Designing a minibinder against a HutD-family protein

The target is a HutD-family protein from Alphaproteobacteria. Its site combines a strand bearing aspartate and phenylalanine with neighboring loops rich in threonine, serine and glycine. All structures and binding effects here are computational predictions, with no experimental measurements behind them.

Target sequence: MGHIEVLRAADRVAMPWKNGGGITHEIAIFPADAGMDDFLWRLSMAEVAAPGPFSAFSGIDRILAVLDGTLHLSGDTIGDIFITPQSTPCAFPGDAAVIGQPIGGPVLDLNAMVRTGAYRAEMRHLAPSDHRVGAPSAAFVALGPVRCEADGIVETLDRLDCLLLEDVMTISFTGTANALLVRFLPA

Starting binder, 67 residues: SLSEEEIEFLRELAKEFVENGTAEMDRKIQETLNMEQLIRFYEFVHQFAREAAAASGESGAAAAAQR

Here is the predicted structure of the unmutated complex.
């Protein structure tokens, strides 16, 4: 029997950036008592309102999806790419020099970070159906209203609500919206 | 600078992308258009995505949060 935790968007604490260019909302962190120097994986959403560099994190790998808007990423390693909600999530090293620019208006992104060598992260878009979770730790991120079922537990989620899934084998959902599944895989 | 014809083409492509866009279409657009065209295209995409959310009566995130 696995463990499921409902993480409502309305319960998150806003963490404005020092430079004023955005706001981060932490969704989950592992271990639960970890900080920025010792987490093994972390999931967050960020509101990006202005152009600016991504913070560099040595020993971290990142994967980023856009939930609202269009984000232009640029840098020597990454080149020039535009990410929309339709785009494949973008993976890059945490210490890469990357500048993000919202195009046409503010951006909401989903960001997974993992300690290099301890974990790998994956992000996948899901349509309503039955899905294998495929990882011992994962997050299901609703992109609109959905009804989910896992391990005999039924939950209704609104947009940006998440389920944190620990040792859960399958998740099923119905509704008119898609979801993102974030997997945290031991390396 | 973009011609009036190029701007109209990008506008129509952005409408199509908002309505029916896929990751494959996104990749092809980024392989085909130059930087100036991409910036204008994604500005239109942003505009039309907001308009589509408003027209459907769906909460864009803000509307749902307030209800």
């Amino acid at each position: 029997m696995g463990h499921i935790e409902v993480l409502r968007a309305a319960d998150r604490v806003a963490m404005p950036w020092k430079n004023g260019g955005g706001i981060t909302h932490e969704i989950a962190i592992f271990p639960a008592d970890a900080g920025m120097d010792d987490f093994l994986w972390r999931l967050s959403m960020a509101e990006v309102a202005a152009p600016g560099p991504f913070s560099a994190f040595s020993g971290i790998d990142r994967i980023l999806a856009v939930l609202d808007g269009t984000l232009h990423l640029s840098g020597d390693t990454i080149g020039d790419i535009f990410i929309t909600p339709q785009s494949t999530p973008c993976a890059f090293p945490g210490d890469a020099a990357v500048i993000g620019q919202p195009i046409g208006g503010p951006v909401l992104d989903l960001n997974a970070m993992v300690r290099t060598g301890a974990y790998r992260a994956e992000m996948r878009h899901l349509a309503p159906s039955d899905h294998r979770v495929g990882a011992p730790s994962a997050a299901f991120v609703a992109l609109g209203p959905v009804r989910c079922e896992a391990d005999g537990i039924v939950e209704t989620l609104d947009r940006l609500d998440c389920l944190l899934l620990e040792d859960v084998m399958t998740i099923s959902f119905t509704g008119t919206a898609n979801a993102l599944l974030v997997r945290f895989l031991p390396a | 600078s973009l011609s009036e014809e190029e701007i109209e083409f990008l506008r129509e492509l952005a409408k199509e992308f908002v309505e029916n866009g896929t990751a494959e279409m996104d990749r092809k657009i980024q392989e085909t258009l130059n930087m100036e065209q991409l910036i204008r295209f994604y500005e239109f995409v942003h505009q039309f995505a907001r308009e589509a959310a408003a027209a459907s009566g769906e909460s864009g995130a803000a509307a749902a949060a307030q209800r």

Initially, the binder's Phe17 in helix 1 meets target Gln86, while Asp26 and Gln30 in helix 2 hydrogen-bond to target Ser87 and the Phe82 backbone, respectively. Helix 3 lays Met35, Leu38, Ile39 and Tyr42 against target Phe82, and His46 beside target Gly104. Each trial mutates the template, the best binder so far.

Trial 1. Does Phe17His/Tyr42Arg make binding stronger or weaker?

Prediction: Much weaker. The binder's Phe17 rests against target Gln86, and Tyr42 covers target Thr70, Phe82, Thr84 and Ile103. The variant cannot be placed reliably. A flexible, charged arginine probably suits that largely nonpolar patch poorly, though His17 may contribute.

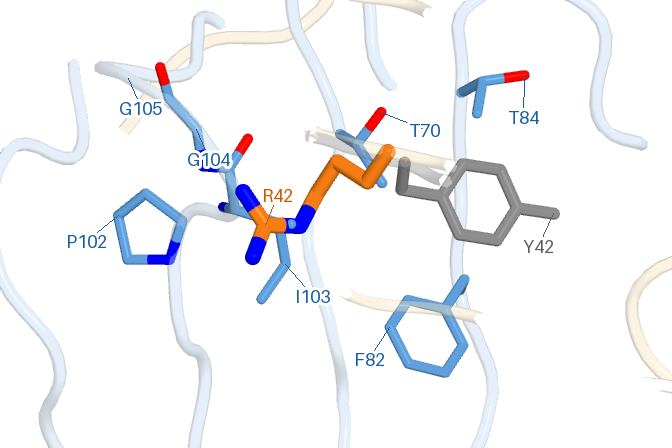
Tyr42Arg overlaid on the template's pose near target Thr70, Phe82, Thr84 and Ile103, with the old side chain gray, the new one orange and target residues blue. Only one of the repeated predictions is pictured each time, with dashes for its possible hydrogen bonds; the description keeps to bonds found in a majority of the models.

Trial 2. Were the binder to carry Tyr42Glu/Ala61Ile, how would it fare?

Prediction: Far worse than the template, with no dependable binding arrangement. The binder's loop residue Ala61 only grazes target Asp68 and Arg159, so suspicion falls on glutamate, which puts a charge where the ring meets target Phe82 and Ile103.

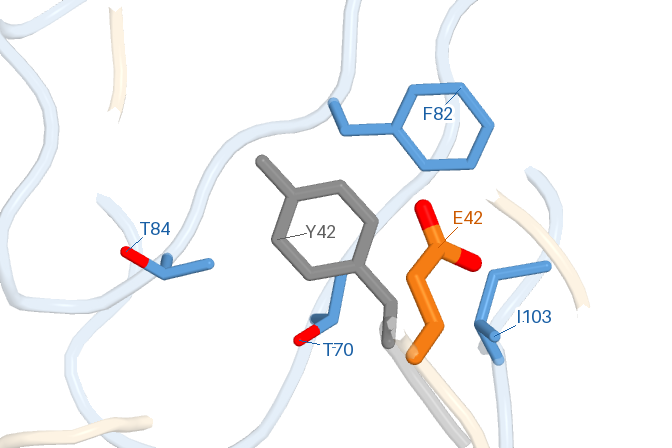
Tyr42Glu overlaid on the template's pose near target Thr70, Phe82, Thr84 and Ile103.

Trial 3. If Glu43Asp/His46Phe were the only difference from the template, would binding remain the same?

Prediction: No, it would decrease, and the placement is uncertain. In helix 3, Glu43 brushes target Ile103 and Gly104, while His46 hydrogen-bonds to the Gly104 backbone. Phenylalanine cannot make that bond, and aspartate favors helices less than glutamate; either could matter.

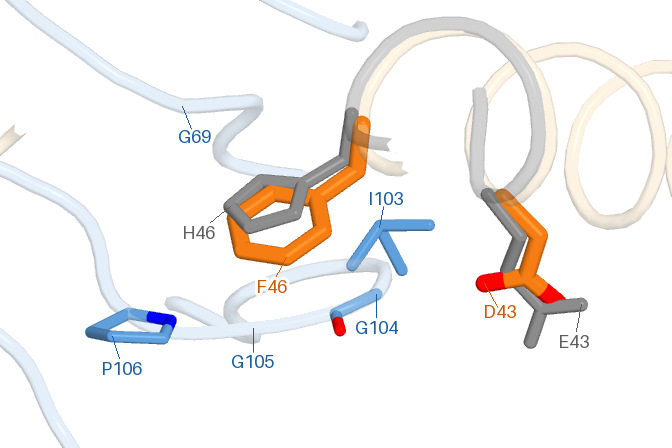
Glu43Asp/His46Phe beside target Ile103, Gly104 and Gly105.

Trial 4. Is Thr22Ser/Tyr42Val an upgrade?

Prediction: No, a large downgrade, without a trustworthy pose. The binder's loop residue Thr22 has only a faint contact with target Gln86. Valine is nonpolar but probably too short to span target Thr70, Phe82, Thr84 and Ile103 as Tyr42 does.

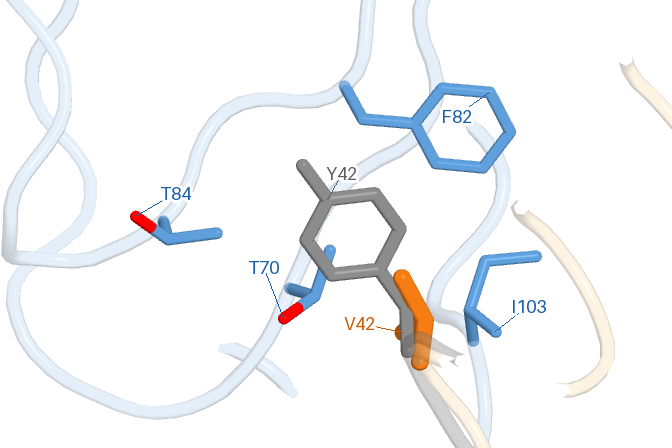
Tyr42Val near target Thr70, Phe82, Thr84 and Ile103.

Trial 5. What is the impact of Met35Val/His46Asn on binding strength?

Prediction: It increases, and this variant becomes the template. Val35 keeps methionine's contacts with target Asp80 and Phe82. As the pose shifts, Asn46 trades histidine's bond to the target Gly104 backbone for bonds to Thr70 and the Ile103 backbone, and the binder's Arg50 takes over at Gly104. An amide can both donate and accept hydrogen bonds, which plausibly suits these loops, but neither mutation is tested alone.

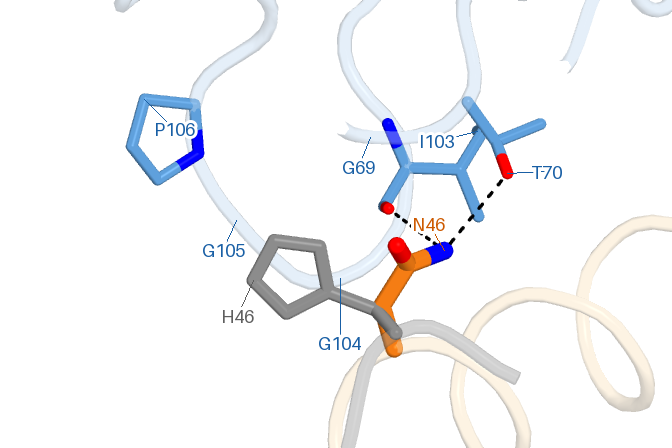
His46Asn among target Gly69, Thr70, Ile103 and Gly104.

Trial 6. Which word fits binding with Phe17Tyr/Asp26Asn: stronger or weaker?

Prediction: Weaker, by a wide margin, with no reliable pose. Tyrosine adds a hydroxyl to the ring beside target Gln86. In the template, Asp26 now hydrogen-bonds to both target Thr84 and Ser87, and neutral asparagine may hold those hydroxyls less firmly than a carboxylate does.

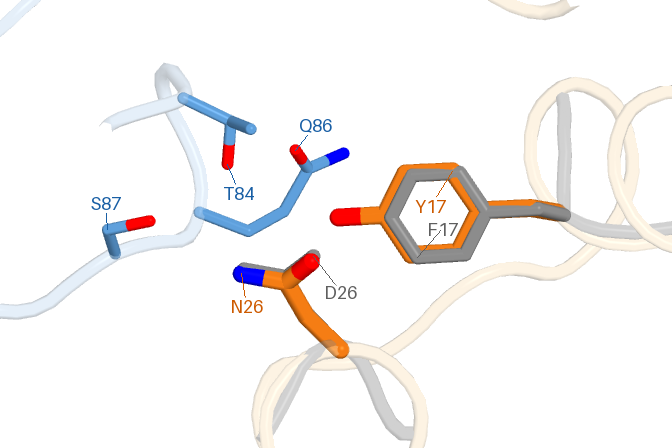
Phe17Tyr/Asp26Asn overlaid on the template's pose near target Thr84, Gln86 and Ser87.

Trial 7. How would a binder carrying Gly21Ala/Ala64Trp compare with the template?

Prediction: Likely better, so both loop mutations carry forward. The pose shifts, and Ala21 settles against target Gln86, whereas glycine has no steady contact. Position 64 exchanges a glancing contact with target Glu47 for one with Asp68. The added methyl at 21 may help by filling space or stiffening the loop, though its effect is not isolated.

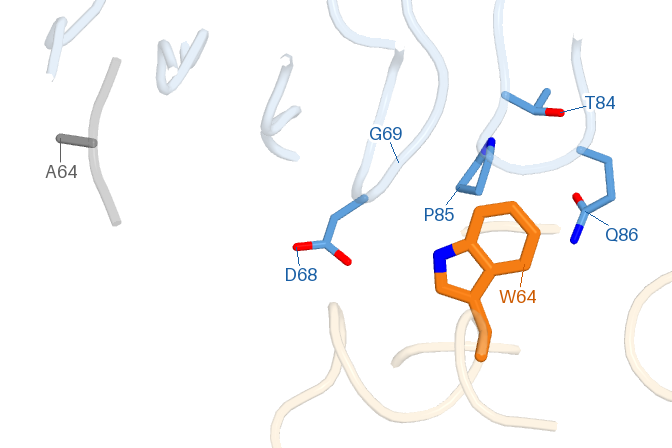
Ala64Trp, with the old binder overlaid on the new pose, near target Asp68, Gly69 and Pro85.

Trial 8. Would binding stay the same with Gln30Tyr/Leu38Phe?

Prediction: No, it would fall sharply, and the model finds no convincing pose. Both original residues lie against target Phe82, and Gln30 also hydrogen-bonds to its backbone. Two bulky rings may crowd this spot while sacrificing the amide's bond.

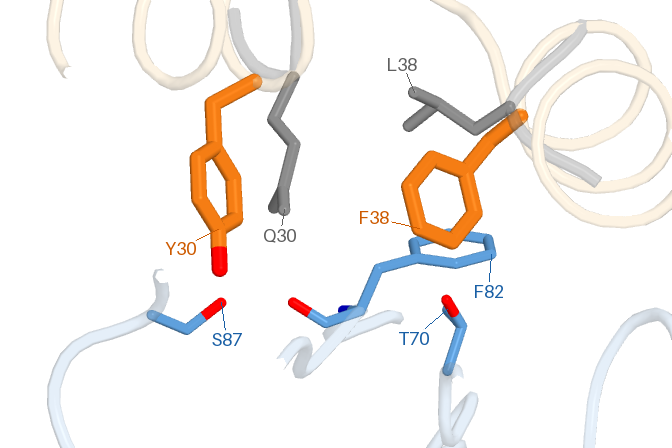
Gln30Tyr/Leu38Phe overlaid on the template's pose near target Thr70, Phe82 and Ser87.

Trial 9. Does Trp64Val/Gln66Ser count as an upgrade?

Prediction: No, more of a sidegrade, and the template stays. In a shifted pose, Val64 rests on target Glu47, replacing tryptophan's light touch on Asp68. Neither residue at 66 engages the target steadily. The binder's tail apparently does not require tryptophan.

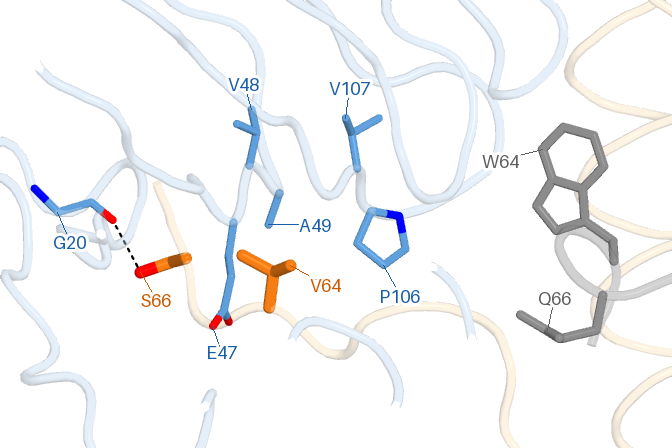
Trp64Val/Gln66Ser, with the old binder overlaid on the new pose, near target Glu47, Pro106 and Val107.

Trial 10. How does Phe17Asp/Glu43Pro affect binding strength?

Prediction: It drops steeply, leaving the pose unresolved. By now Phe17 only skims target Gln86, as Glu43 does Ile103 and Gly104, so contacts explain little. Proline could disrupt helix 3 right beside Tyr42, and replacing the ring at 17 with a charge could unsettle the fold.

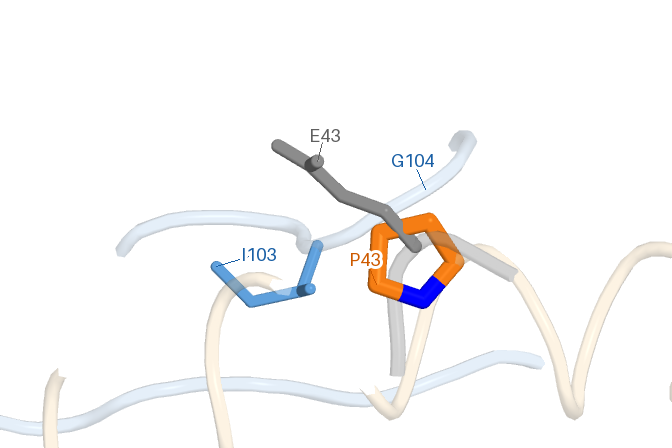
Glu43Pro beside target Ile103 and Gly104.

Trial 11. Is binding stronger or weaker with Gln30Leu/Glu43Leu?

Prediction: Far weaker, with no credible placement. Leucine at 30 cannot reproduce glutamine's hydrogen bond to the target Phe82 backbone. That seems a likelier cause than altering the marginal contact between Glu43 and target Ile103, though the two are not separated.

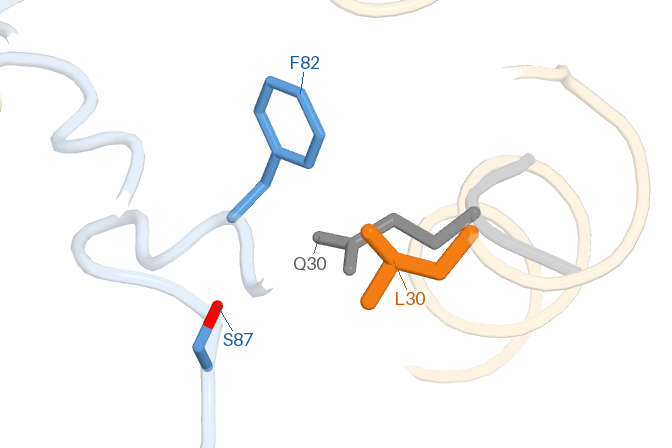
Gln30Leu overlaid on the template's pose near target Phe82 and Ser87.

Trial 12. Were the binder given Tyr42Trp/Asn46Glu, how would it fare?

Prediction: Much worse than the template. Trp42 retains target Thr70, Phe82 and Thr84 but loses Ile103. Glu46 hydrogen-bonds to the side chain and backbone of target Thr70 but gives up the Ile103 backbone bond. The binder's Val35 and Ile39 also lose target Phe82 and Ile103, respectively, suggesting that the larger side chains spoil the fit of helix 3.

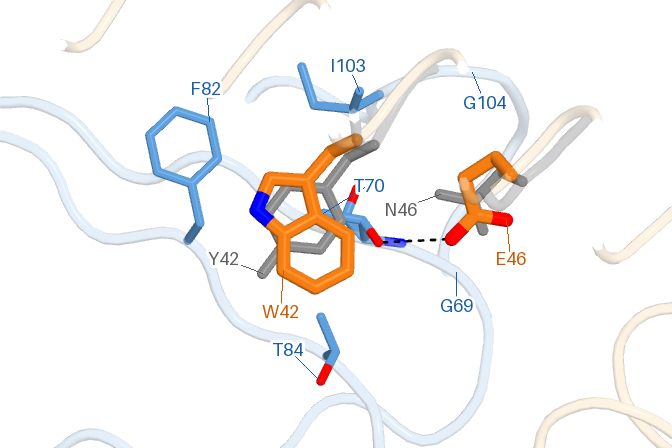
Tyr42Trp/Asn46Glu among target Thr70, Phe82, Thr84, Ile103 and Gly104.

Trial 13. If only Asp26Arg/Gln66Asp were changed, would binding hold steady?

Prediction: No, it would decrease greatly, and no pose is dependable. Gln66 has no lasting target contact, whereas Asp26 bonds to target Thr84 and Ser87 and touches Gln86. Long, positive arginine probably cannot replace a compact hydrogen-bond acceptor there.

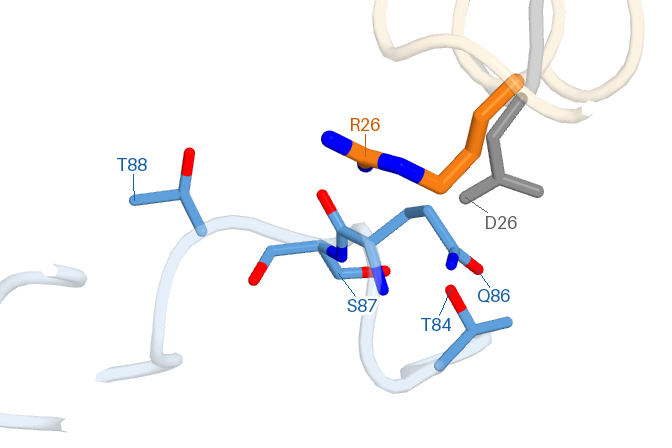
Asp26Arg overlaid on the template's pose near target Thr84, Gln86 and Ser87.

Trial 14. Is Tyr42Lys/Trp64Ala an upgrade?

Prediction: No, a severe downgrade, with the placement in doubt. Trp64 merely grazes target Asp68, and earlier templates manage with alanine there. Lysine is the likelier cause, again bringing charge to the ring's seat on target Phe82 and Ile103.

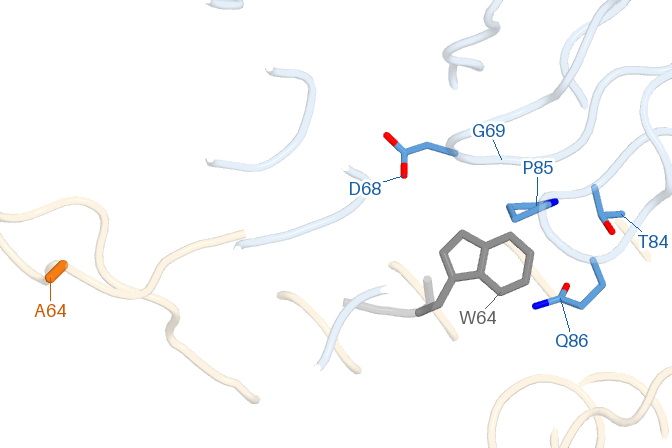
Trp64Ala overlaid on the template's pose near target Asp68, Gly69 and Pro85.

Trial 15. What does Ile39Asn/Asn46Ile do to binding strength?

Prediction: It falls substantially, and the binder cannot be positioned reliably. Ile39 lies against nonpolar target Phe82 and Ile103, while Asn46 bonds to target Thr70 and the Ile103 backbone. The swap appears to mismatch both places, making a hydrophobic contact polar and removing a hydrogen-bonding group.

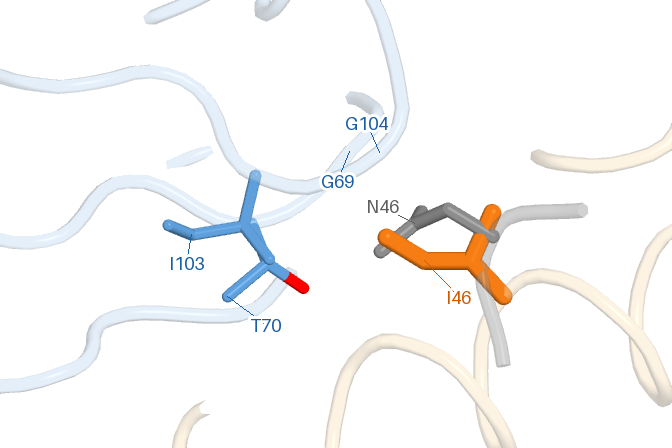
Asn46Ile near target Gly69, Thr70, Ile103 and Gly104.

Trial 16. Stronger or weaker: which describes binding with Tyr42Phe/Trp64Leu?

Prediction: Weaker. Phe42 meets the same target residues as tyrosine, while Leu64 loses the faint contact with target Asp68. The binder's Asp26 gains contact with target Ser87, but Ile39 loses Ile103 and Asn46 loses Gly69. Tyrosine's hydroxyl may help seat the helix, although it shows no hydrogen bond to the target and Leu64 may share responsibility.

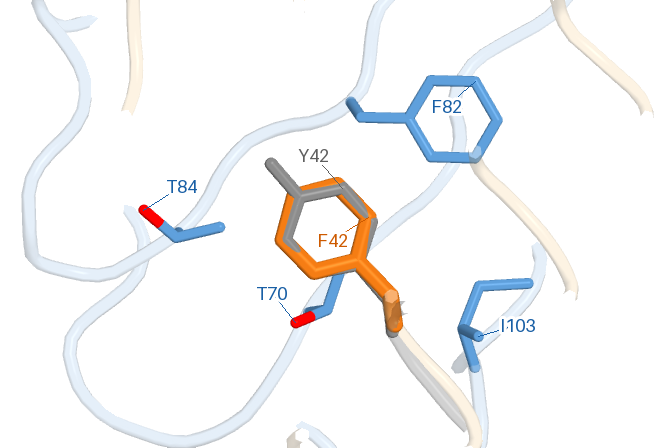
Tyr42Phe among target Thr70, Phe82, Thr84 and Ile103.

Trial 17. How would the binder fare with Phe17Tyr/Glu31Arg?

Prediction: Likely better, and this becomes the template. Tyr17 lightly touches target Thr84 as well as Gln86, and the binder's Ala23 backbone gains a hydrogen bond to Gln86. Position 31 in helix 2 makes no steady target contact before or after, so the contacts cannot assign credit. Tyrosine's acceptance here points toward Asp26Asn as the problem in trial 6.

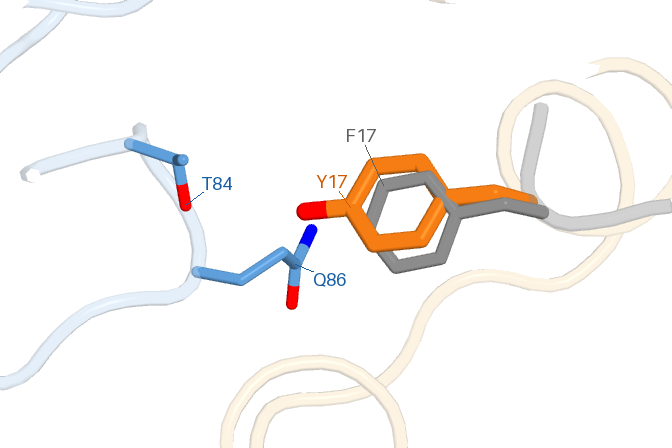
Phe17Tyr beside target Thr84 and Gln86.

Trial 18. With Leu38Tyr/Tyr42Phe as the only difference, would binding remain the same?

Prediction: No, it would decrease drastically, with no reliable pose. Both positions meet target Phe82 in the template. Since Phe42 keeps its contacts in trial 16, the larger loss here suggests that a ring at 38 crowds the interface, consistent with trial 8.

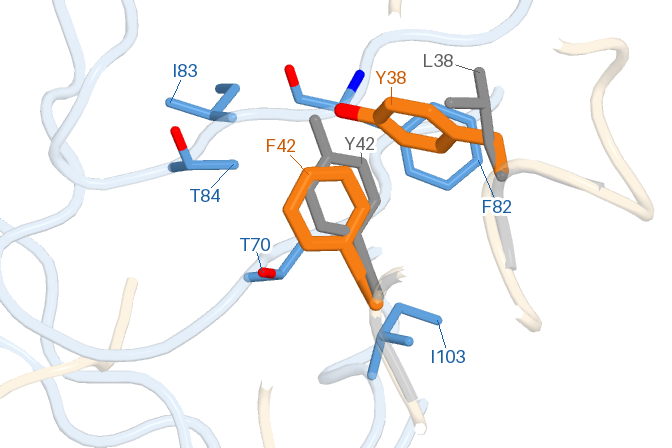
Leu38Tyr/Tyr42Phe overlaid on the template's pose near target Thr70, Phe82, Thr84 and Ile103.

The best design overall comes from trial 17 and carries Phe17Tyr/Gly21Ala/Glu31Arg/Met35Val/His46Asn/Ala64Trp. It is predicted to bind far better than the start, with a confidently modelled interface in which Trp64 now lies against target Glu47 and Leu108.

Final sequence: SLSEEEIEFLRELAKEYVENATAEMDRKIQRTLNVEQLIRFYEFVNQFAREAAAASGESGAAAWAQR

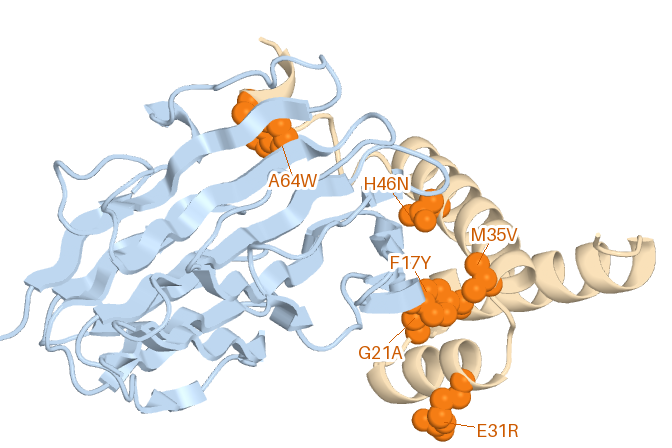
The final complex, with the target pale blue, the binder pale orange and side chains that differ from the start as orange spheres.

The predictions favor a close-fitting hydrophobic center over target Phe82 and Ile103: tyrosine at binder position 42, leucine at 38, isoleucine at 39, and valine or methionine at 35. Around it they favor precise hydrogen bonds, from Asp26 to target Thr84 and Ser87, Gln30 to the Phe82 backbone, Asn46 to Thr70 and the Ile103 backbone, and Arg50 to the Gly104 backbone. The binder's Tyr17, Ala21 and Ala23 backbone suit the edge at target Gln86, while position 64 is more permissive.

They disfavor charged, small or oversized residues at 42, rings at 38, a polar residue at 39, nonpolar or acidic residues at 46, replacing Asp26 or Gln30, and proline within helix 3. Because every trial pairs two mutations, each of these preferences remains an inference.